# Editing a nanobody against a MaoC family dehydratase

The target is a MaoC family dehydratase from a Chloroflexota bacterium.

Target sequence: MTDARWVGRSYETAPYQVTEKSIRDYMAAVGDERDGGDLMAPPTYAMVYGFDAFWQLWTDQEVALDVAHLVHGEQRFSFHRPVRPGDRIRTTGRLTAINTRGDMELVTFELRAVDDQDQPVSDGTALFIIRKP

Starting nanobody, numbered sequentially along the chain: QVQLQESGGGLVQAGGSLRLSCAASGNIFINNGMGWYRQAPGKEREFVAGIGQQLTNYADSVKGRFTISRDNAKNTVYLQMNSLKPEDTAVYYCAALVWRFIKTYWGQGTQVTVSS

Modelled complex:
Amino acid sequence: MTDARWVGRSYETAPYQVTEKSIRDYMAAVGDERDGGDLMAPPTYAMVYGFDAFWQLWTDQEVALDVAHLVHGEQRFSFHRPVRPGDRIRTTGRLTAINTRGDMELVTFELRAVDDQDQPVSDGTALFIIRKP
Amino acid sequence: QVQLQESGGGLVQAGGSLRLSCAASGNIFINNGMGWYRQAPGKEREFVAGIGQQLTNYADSVKGRFTISRDNAKNTVYLQMNSLKPEDTAVYYCAALVWRFIKTYWGQGTQVTVSS
């Protein structure tokens, strides 16, 4: 069971340099074939530029989430502006809650992404459910 | 569906080296993390090393001895294990955190045995 004393811990990504190739690779991977006009990432691209915030939580040896028994996850994002090639994005993730319901541990992780002018790009909330053996 | 295939395990003398490989199916590297966990008999699976989008990280017990790397063209991660100790003996599992589903996929595991 994850210790609640770690609630409040934050993780920040290195700046993510958005490229046309990265956007097109992501679109191909998720089957997004929209085109026309200036290239913009789909809103779910937040999962690319924000990933290392989650990764730091997953691999934090002090928090020690039991990722082997992860059974469910959800995320919701609010987007403030489109993401385009040339953007540089930093994402901060924060562990905001750990709750236990029977044999399940519910972990809440909140994310905020800004550009290199500190303008909002996206906000998100992720919920992870870990089932004890 | 994600499939992971480890290779490179075996028996080695203390102080020796091994290189593990994990080939992943599909286009795993775009928005996923990959890493290595290990499990010794009677113990829980523990993190060894990982590589996210831009970040590599290591368990304290292996820092300076193990190096993780990735070949994106081959969709493969590697674990170079140097200065091996009997305490490193375990089944080593490749893992992929697939963000789209918020799910961890596991390989079958490869045995590493370090004799003194």
């Amino acid at each position: 069971m994850t210790d609640a004393r770690w609630v409040g811990r934050s993780y920040e990504t290195a700046p993510y340099q958005v490229t046309e190739k990265s956007i097109r690779d992501y679109m191909a991977a998720v089957g997004d074939e929209r085109d026309g006009g200036d290239l913009m990432a789909p809103p779910t691209y937040a999962m690319v530029y924000g990933f290392d915030a989650f990764w730091q939580l997953w691999t934090d040896q002090e928090v020690a989430l039991d990722v082997a028994h992860l059974v469910h996850g959800e995320q919701r994002f609010s987007f403030h502006r489109p993401v385009r090639p040339g953007d540089r994005i930093r994402t901060t993730g924060r562990l905001t809650a750990i709750n236990t319901r029977g044999d399940m541990e519910l972990v809440t992780f909140e994310l905020r992404a800004v550009d290199d002018q500190d303008q909002p790009v996206s906000d998100g909330t992720a919920l992870f459910i870990i089932r004890k053996p | 569906q994600v499939q992971l295939q480890e290779s490179g395990g075996g028996l080695v003398q203390a102080g020796g080296s091994l290189r593990l490989s994990c080939a992943a199916s599909g286009n795993i590297f775009i928005n996923n993390g990959m890493g290595w966990y290990r499990q010794a008999p009677g113990k829980e699976r523990e993190f060894v090393a990982g590589i996210g989008q831009q970040l590599t990280n290591y368990a304290d017990s292996v820092k300076g001895r193990f190096t993780i790397s990735r070949d994106n063209a081959k969709n493969t991660v590697y674990l170079q294990m140097n200065s091996l100790k009997p305490e490193d003996t375990a089944v080593y599992y490749c893992a992929a955190l697939v963000w789209r589903f918020i799910k961890t996929y596991w390989g079958q595991g490869t045995q590493v045995t370090v004799s003194s």

All structures and binding outcomes here are computer predictions, not measurements.

## Gln53Met and Asn57Gly

In the binder's CDR2 loop, Gln53 rests against target Phe51 and hydrogen-bonds through the backbone to target Asp52. Asn57 hydrogen-bonds to target Trp55 and Thr59. What happens when they become methionine and glycine?

The modelled interface deteriorates. Met53 keeps the glutamine's contacts, but Gly57 has no side chain to make the asparagine's hydrogen bonds, a possible cause. Edits carry forward only when a mutant is favored, so the starting nanobody remains the best design so far.

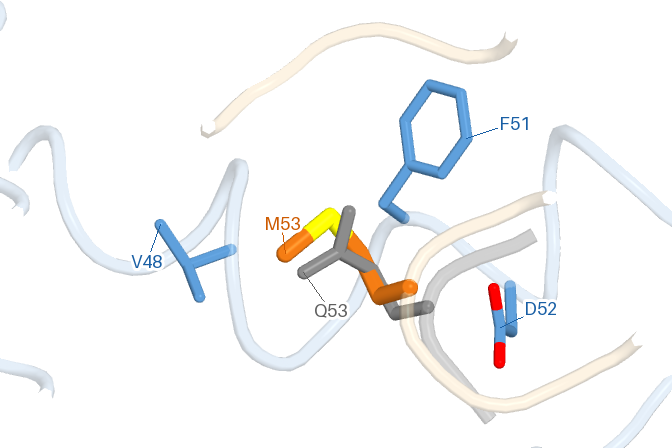
Gln53Met beside target Val48, Phe51 and Asp52, with the old side chain gray, the new one orange and target residues blue. Dashes in these pictures mark polar contacts in a single prediction; the description keeps to bonds found in a majority of the models.

## Gly50Thr and Ile51Leu

Both CDR2 residues only graze target Trp55. How do a threonine and a leucine fare here?

The calculation disfavors the pair. Thr50 reaches target Trp55 and Thr59, while Leu51 stays marginal. Binder Phe47 loses target Thr59 and binder Trp99 loses target Phe77, so the added bulk may displace existing contacts.

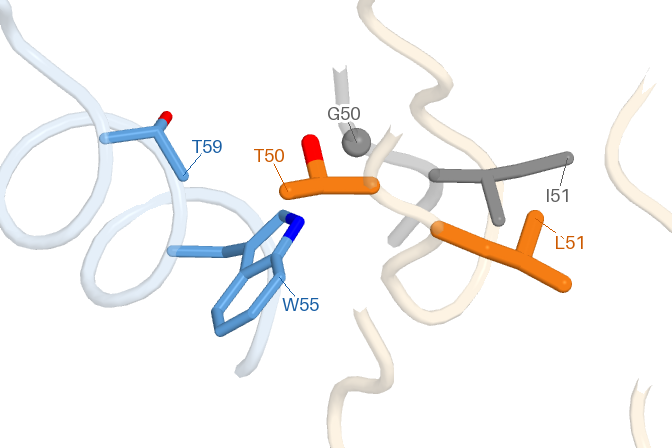
Gly50Thr and Ile51Leu with target Trp55 and Thr59.

## Gly33Asn and Tyr58Asp

Gly33 in CDR1 brushes target Phe51 and Trp55, and Tyr58 in CDR2 makes a backbone hydrogen bond to target Gln61. Does this surface suit an amide and an acid?

This mutant is strongly disfavored. Asp58 keeps the backbone bond and Asn33 meets target Phe51, but binder Leu97 loses target Trp55. A polar group wedged against aromatic rings may be costly, though the acid could also contribute.

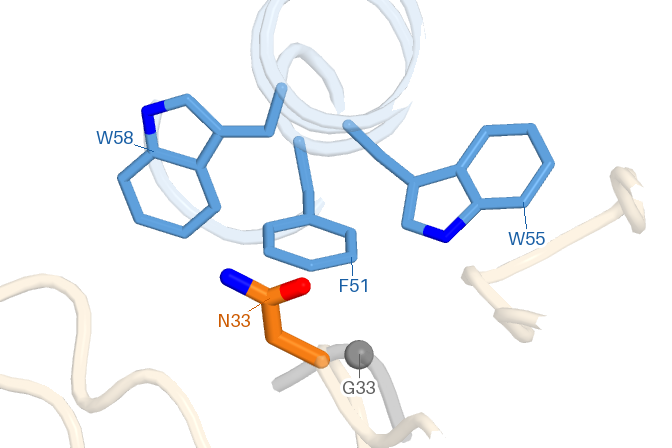
Gly33Asn with target Phe51, Trp55 and Trp58.

## Asn57Trp and Ile102Leu

Binder Asn57 bonds to target Trp55 and Thr59, while Ile102 in CDR3 lies against target Trp58, Gly73, Glu74, Gln75 and Phe128. What do a large ring and an isomer swap bring?

The modelled interface deteriorates sharply. Trp57 trades the hydrogen bonds for packing against target Asp52, Trp55 and Gln56. Leu102 gains target Phe54 but loses Trp58 and Phe128. Either altered fit could be responsible.

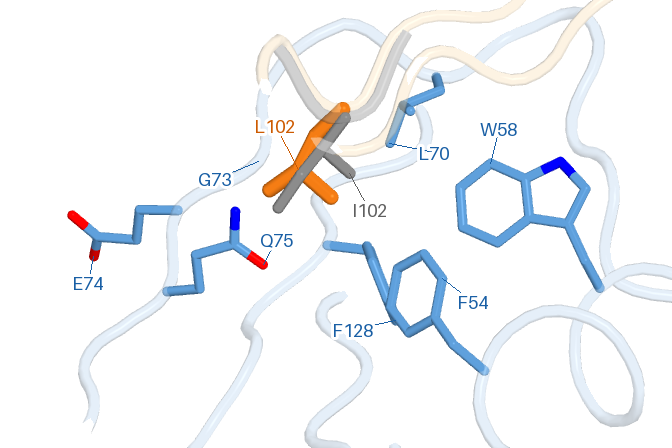
Ile102Leu among target Phe54, Trp58, Gly73, Glu74, Gln75 and Phe128.

## Gly33Ile and Ala59Ser

Binder Gly33 skims target Phe51 and Trp55, and Ala59 in CDR2 skims target Gln61. How does a hydrophobic residue at 33 do, alongside a serine at 59?

The calculation strongly disfavors it. Ser59 remains peripheral. Ile33 contacts target Phe51, Trp55 and Trp58, yet binder Leu97 again loses Trp55, and binder Leu55 loses its backbone bond to target Asp52. Since polar and nonpolar replacements both disturb Leu97, size looks like the problem at 33.

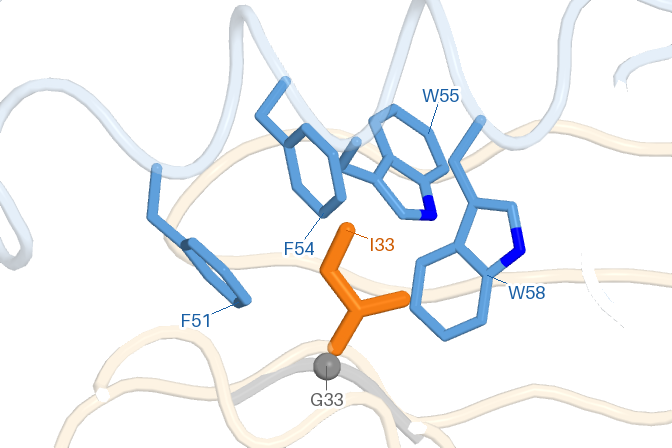
Gly33Ile with target Phe51, Phe54, Trp55 and Trp58.

## Tyr58Gly and Arg100Tyr

Binder Tyr58 has its backbone bond to target Gln61, and Arg100 in CDR3 only brushes target Val30, Met47 and Gln75. What follows from removing one tyrosine and adding another?

The modelled interface improves, and this mutant becomes the best design so far. Gly58 has no lasting contact, but Tyr100 settles against target Val30, and binder Trp99 gains a hydrogen bond to target Gln75. A ring plausibly suits this nonpolar spot better than a charge, although the two edits are not separated.

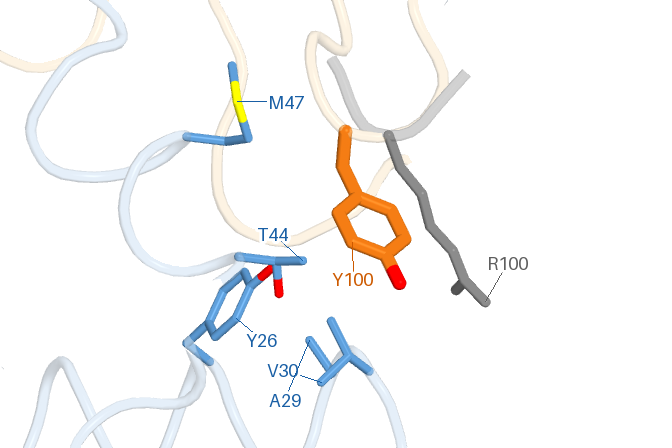
Arg100Tyr near target Tyr26, Ala29, Val30 and Met47.

## Gly50Pro and Gly52Arg

Both CDR2 glycines lightly touch target Trp55, and Gly52 also borders target Phe51 and Asp52. What do a rigid proline and a positive charge near that aspartate achieve?

The mutant is heavily disfavored, and the calculation cannot place it reliably on the target. With no contacts to read, one can only suspect that proline strains the backbone or arginine lacks room.

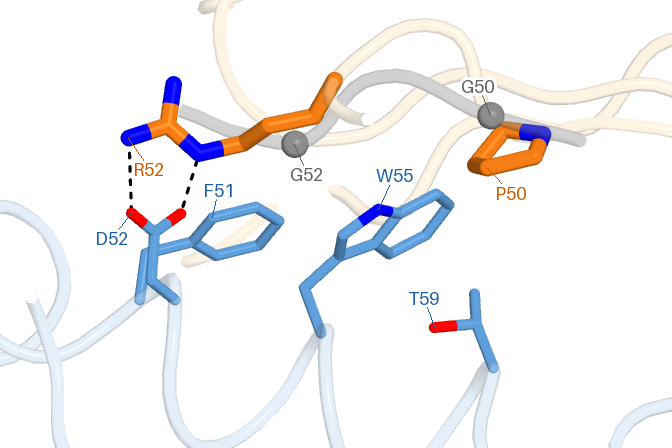
Gly50Pro and Gly52Arg with target Phe51, Asp52, Trp55 and Thr59.

## Asn31Ile and Asn57Thr

Asn31 in CDR1 leans on target Val48, and binder Asn57 bonds to target Trp55 and Thr59. How much changes when both asparagines go?

The prediction is essentially unchanged, and neither edit is kept. Ile31 makes no lasting contact and Thr57 only grazes its partners. Binder Asn32 and Gln53 pick up target Phe51 and Val48 respectively, perhaps compensating. The hydrogen bonds of Asn57 therefore seem dispensable in some settings.

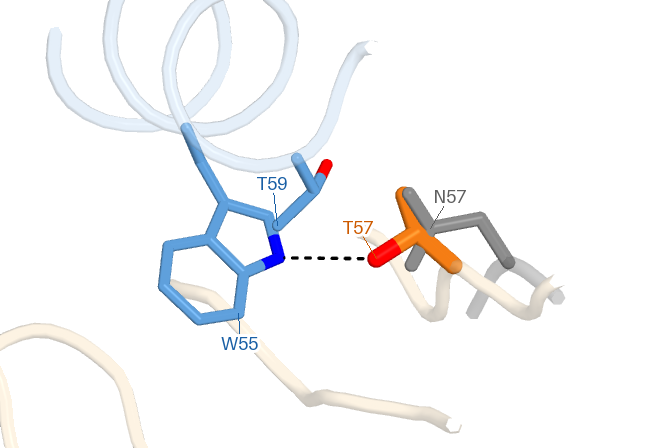
Asn57Thr with target Trp55 and Thr59.

## Gly35Trp and Ala59Ile

Gly35 in CDR1 is in faint contact with target Trp55, as binder Ala59 is with target Gln61. What does hydrophobic bulk do here?

The modelled interface deteriorates greatly. Ile59 stays marginal, while Trp35 meets target Trp55 and Trp58. Binder Asn31 loses target Val48, binder Tyr37 loses target Val67, and binder Asn57 loses its bond to target Trp55. The new ring may prop the surfaces apart.

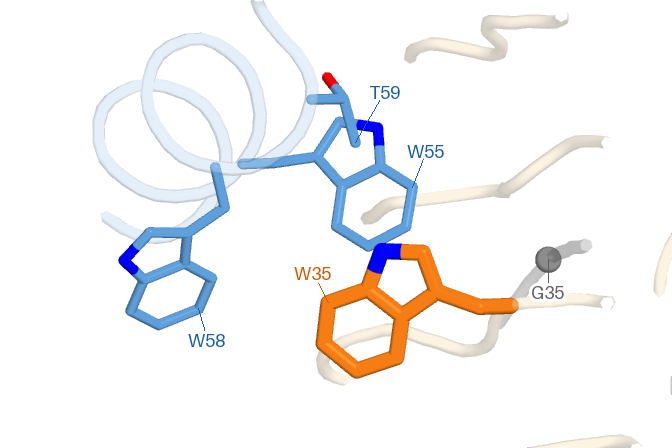
Gly35Trp with target Trp55, Trp58 and Thr59.

## Gln53Ile and Trp99Met

Binder Gln53 now touches target Tyr16 and Phe51, with its backbone bond to Asp52. Trp99 in CDR3 sits against target Met47, Phe51 and Phe54 and hydrogen-bonds to Gln75. How do isoleucine and methionine compare?

The calculation favors this mutant, which becomes the best design so far. Ile53 keeps the old contacts and adds target Val48. Met99 gives up target Met47 but reaches Phe128, and holds Gln75 through packing and a backbone bond. Isoleucine may match its nonpolar neighbors better, and flexible methionine may fit more easily among the rings; either could explain the gain.

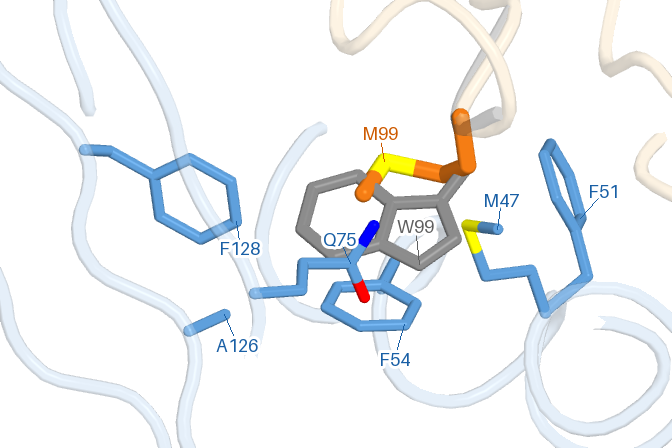
Trp99Met among target Met47, Phe51, Phe54, Gln75 and Phe128.

## Gly35Asp and Ile51Val

Binder Gly35 and Ile51 each just reach target Trp55. What comes of an acid at 35 and a shorter side chain at 51?

The pair is disfavored. Val51 stays marginal. Asp35 hydrogen-bonds to target Trp55, but binder Asn57 loses its own bond to that residue and binder Leu55 loses contact with it. The new bond may not repay the cost of burying a charge.

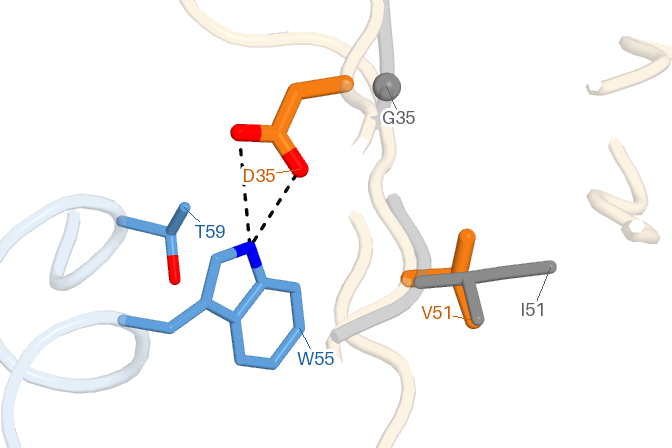
Gly35Asp and Ile51Val with target Trp55 and Thr59.

## Ile53Tyr and Leu97Ile

Binder Ile53 contacts target Tyr16, Val48, Phe51 and Asp52. Leu97 in CDR3 nestles against target Phe51, Trp55 and Trp58. How do these aromatic surroundings take a ring at 53 and a shifted branch at 97?

The modelled interface deteriorates markedly. Tyr53 loses target Val48, Ile97 loses target Phe51, and binder Met99 loses target Phe128. Both replacements are still largely hydrophobic, which suggests that shape matters.

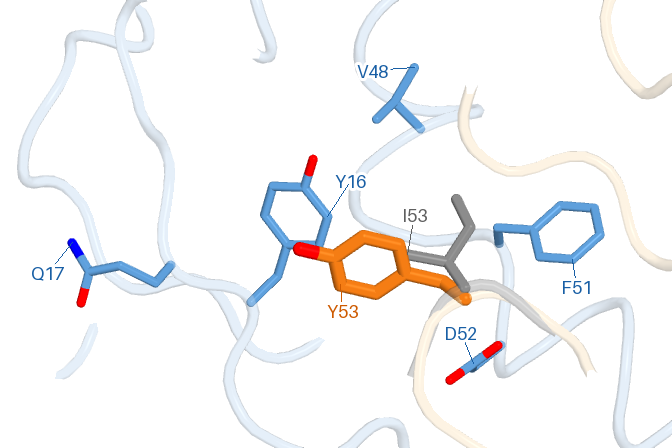
Ile53Tyr with target Tyr16, Val48, Phe51 and Asp52.

## Gly50Ala and Gly58Lys

Binder Gly50 grazes target Trp55, and Gly58 grazes target Gln61. What difference do a methyl group and a lysine make?

This mutant is strongly disfavored. Lys58 finds no stable partner. Ala50 presses on target Trp55, while binder Leu55 loses its contact and Asn57 its hydrogen bond with that residue. Even a methyl may crowd this spot, though the lysine cannot be ruled out.

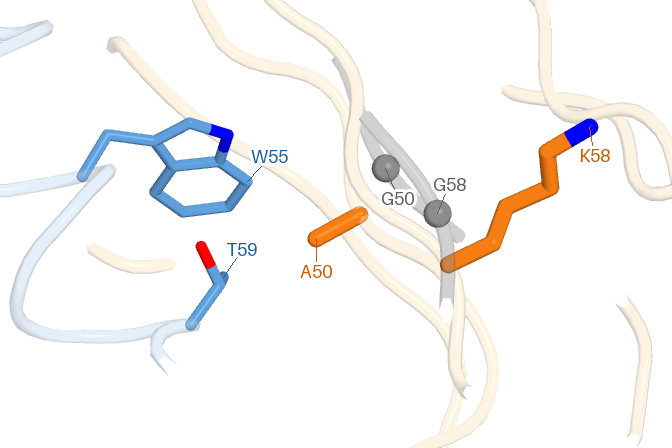
Gly50Ala and Gly58Lys with target Trp55 and Thr59.

## Phe29Ile and Gly50Lys

Phe29 in CDR1 covers target Tyr26, Ala29 and Val30, and binder Gly50 lies near target Trp55. What happens with a smaller residue at 29 and a long one at 50?

The calculation disfavors them by a wide margin. Ile29 loses hold of the target. Lys50 lies along target Trp55 and hydrogen-bonds to Thr59, but framework Tyr37 and Phe47 lose target Val67 and Thr59 respectively. The lost ring and crowding at 50 are both plausible causes.

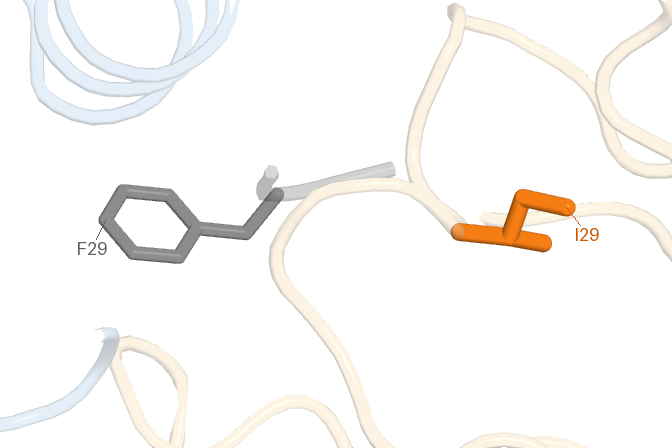
Phe29Ile, with the old binder laid onto the new pose and no target residue close enough to be drawn.

## Gly52Tyr and Leu97Ile

Binder Gly52 skirts target Phe51, Asp52 and Trp55, while Leu97 meets target Phe51, Trp55 and Trp58. How does isoleucine at 97 fare when paired with a ring at 52?

The modelled interface deteriorates substantially. Ile97 retains the leucine's partners this time, and Tyr52 engages the residues that the glycine skirted. However, binder Phe29, Ile30 and Asn31 lose target Val30, Ala29 and Val48 respectively, suggesting that the added bulk shifts CDR1.

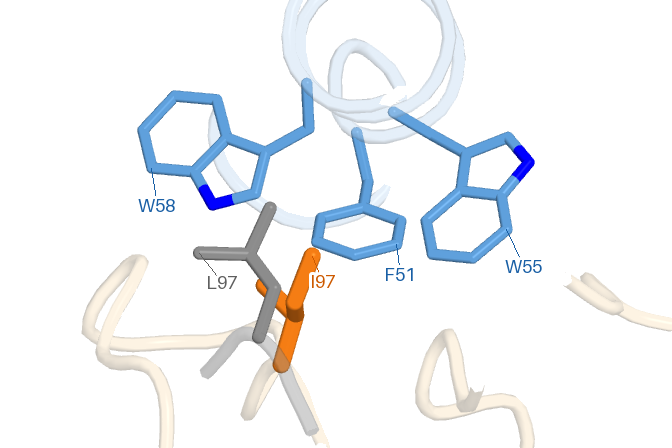
Leu97Ile with target Phe51, Trp55 and Trp58.

## Gly33Tyr and Leu97Glu

Binder Gly33 and Leu97 both face target Phe51 and Trp55, and Leu97 also touches target Trp58. What results from a ring at 33 and an acid at 97?

The mutant is strongly disfavored, and no trustworthy bound arrangement emerges. Crowding at 33 and a charge against aromatic rings are reasonable suspects, but there are no contacts to confirm either.

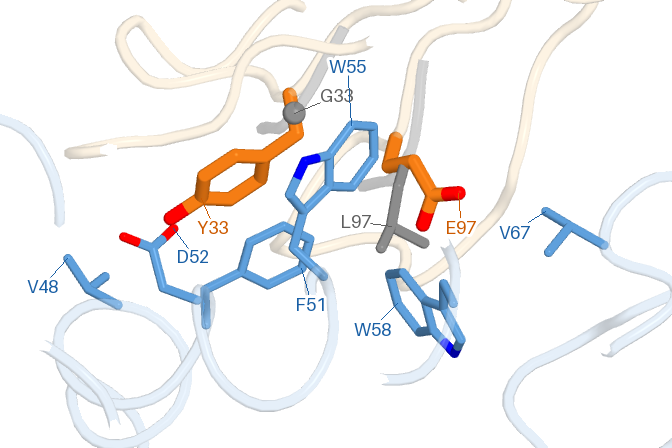
Gly33Tyr and Leu97Glu near target Phe51, Trp55 and Trp58.

## What the target asks of a binder

The best design overall carries Gln53Ile, Tyr58Gly, Trp99Met and Arg100Tyr. The calculation favors it greatly over the start and models its interface with confidence.

Final sequence: QVQLQESGGGLVQAGGSLRLSCAASGNIFINNGMGWYRQAPGKEREFVAGIGIQLTNGADSVKGRFTISRDNAKNTVYLQMNSLKPEDTAVYYCAALVMYFIKTYWGQGTQVTVSS

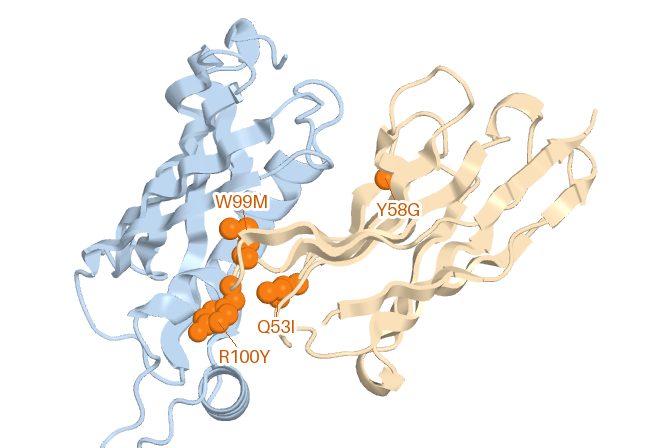
The final complex, with the target pale blue, the binder pale orange and side chains that differ from the start as orange spheres.

The predictions favor well-fitted nonpolar side chains around target Phe51, Phe54, Trp55, Trp58 and Phe128: isoleucine at binder 53, leucine at 97, flexible methionine at 99 and isoleucine at 102. They also favor rings at binder 29 and 100, beside target Val30. Backbone hydrogen bonds tie binder 53 to 55 to target Asp52, and binder 99 to target Gln75. Binder Asn57 adds hydrogen bonds, though a mutant with threonine there does about as well.

Because every edit comes paired, these preferences are inferences. The most consistent is to keep glycine at binder 33, 35, 50 and 52, where target Trp55 appears to need room: every mutant filling one of them is disfavored, even when it adds contacts. The predictions likewise argue against charges facing the aromatic patch or at binder 58, and against bulk that gains a local contact while loosening others.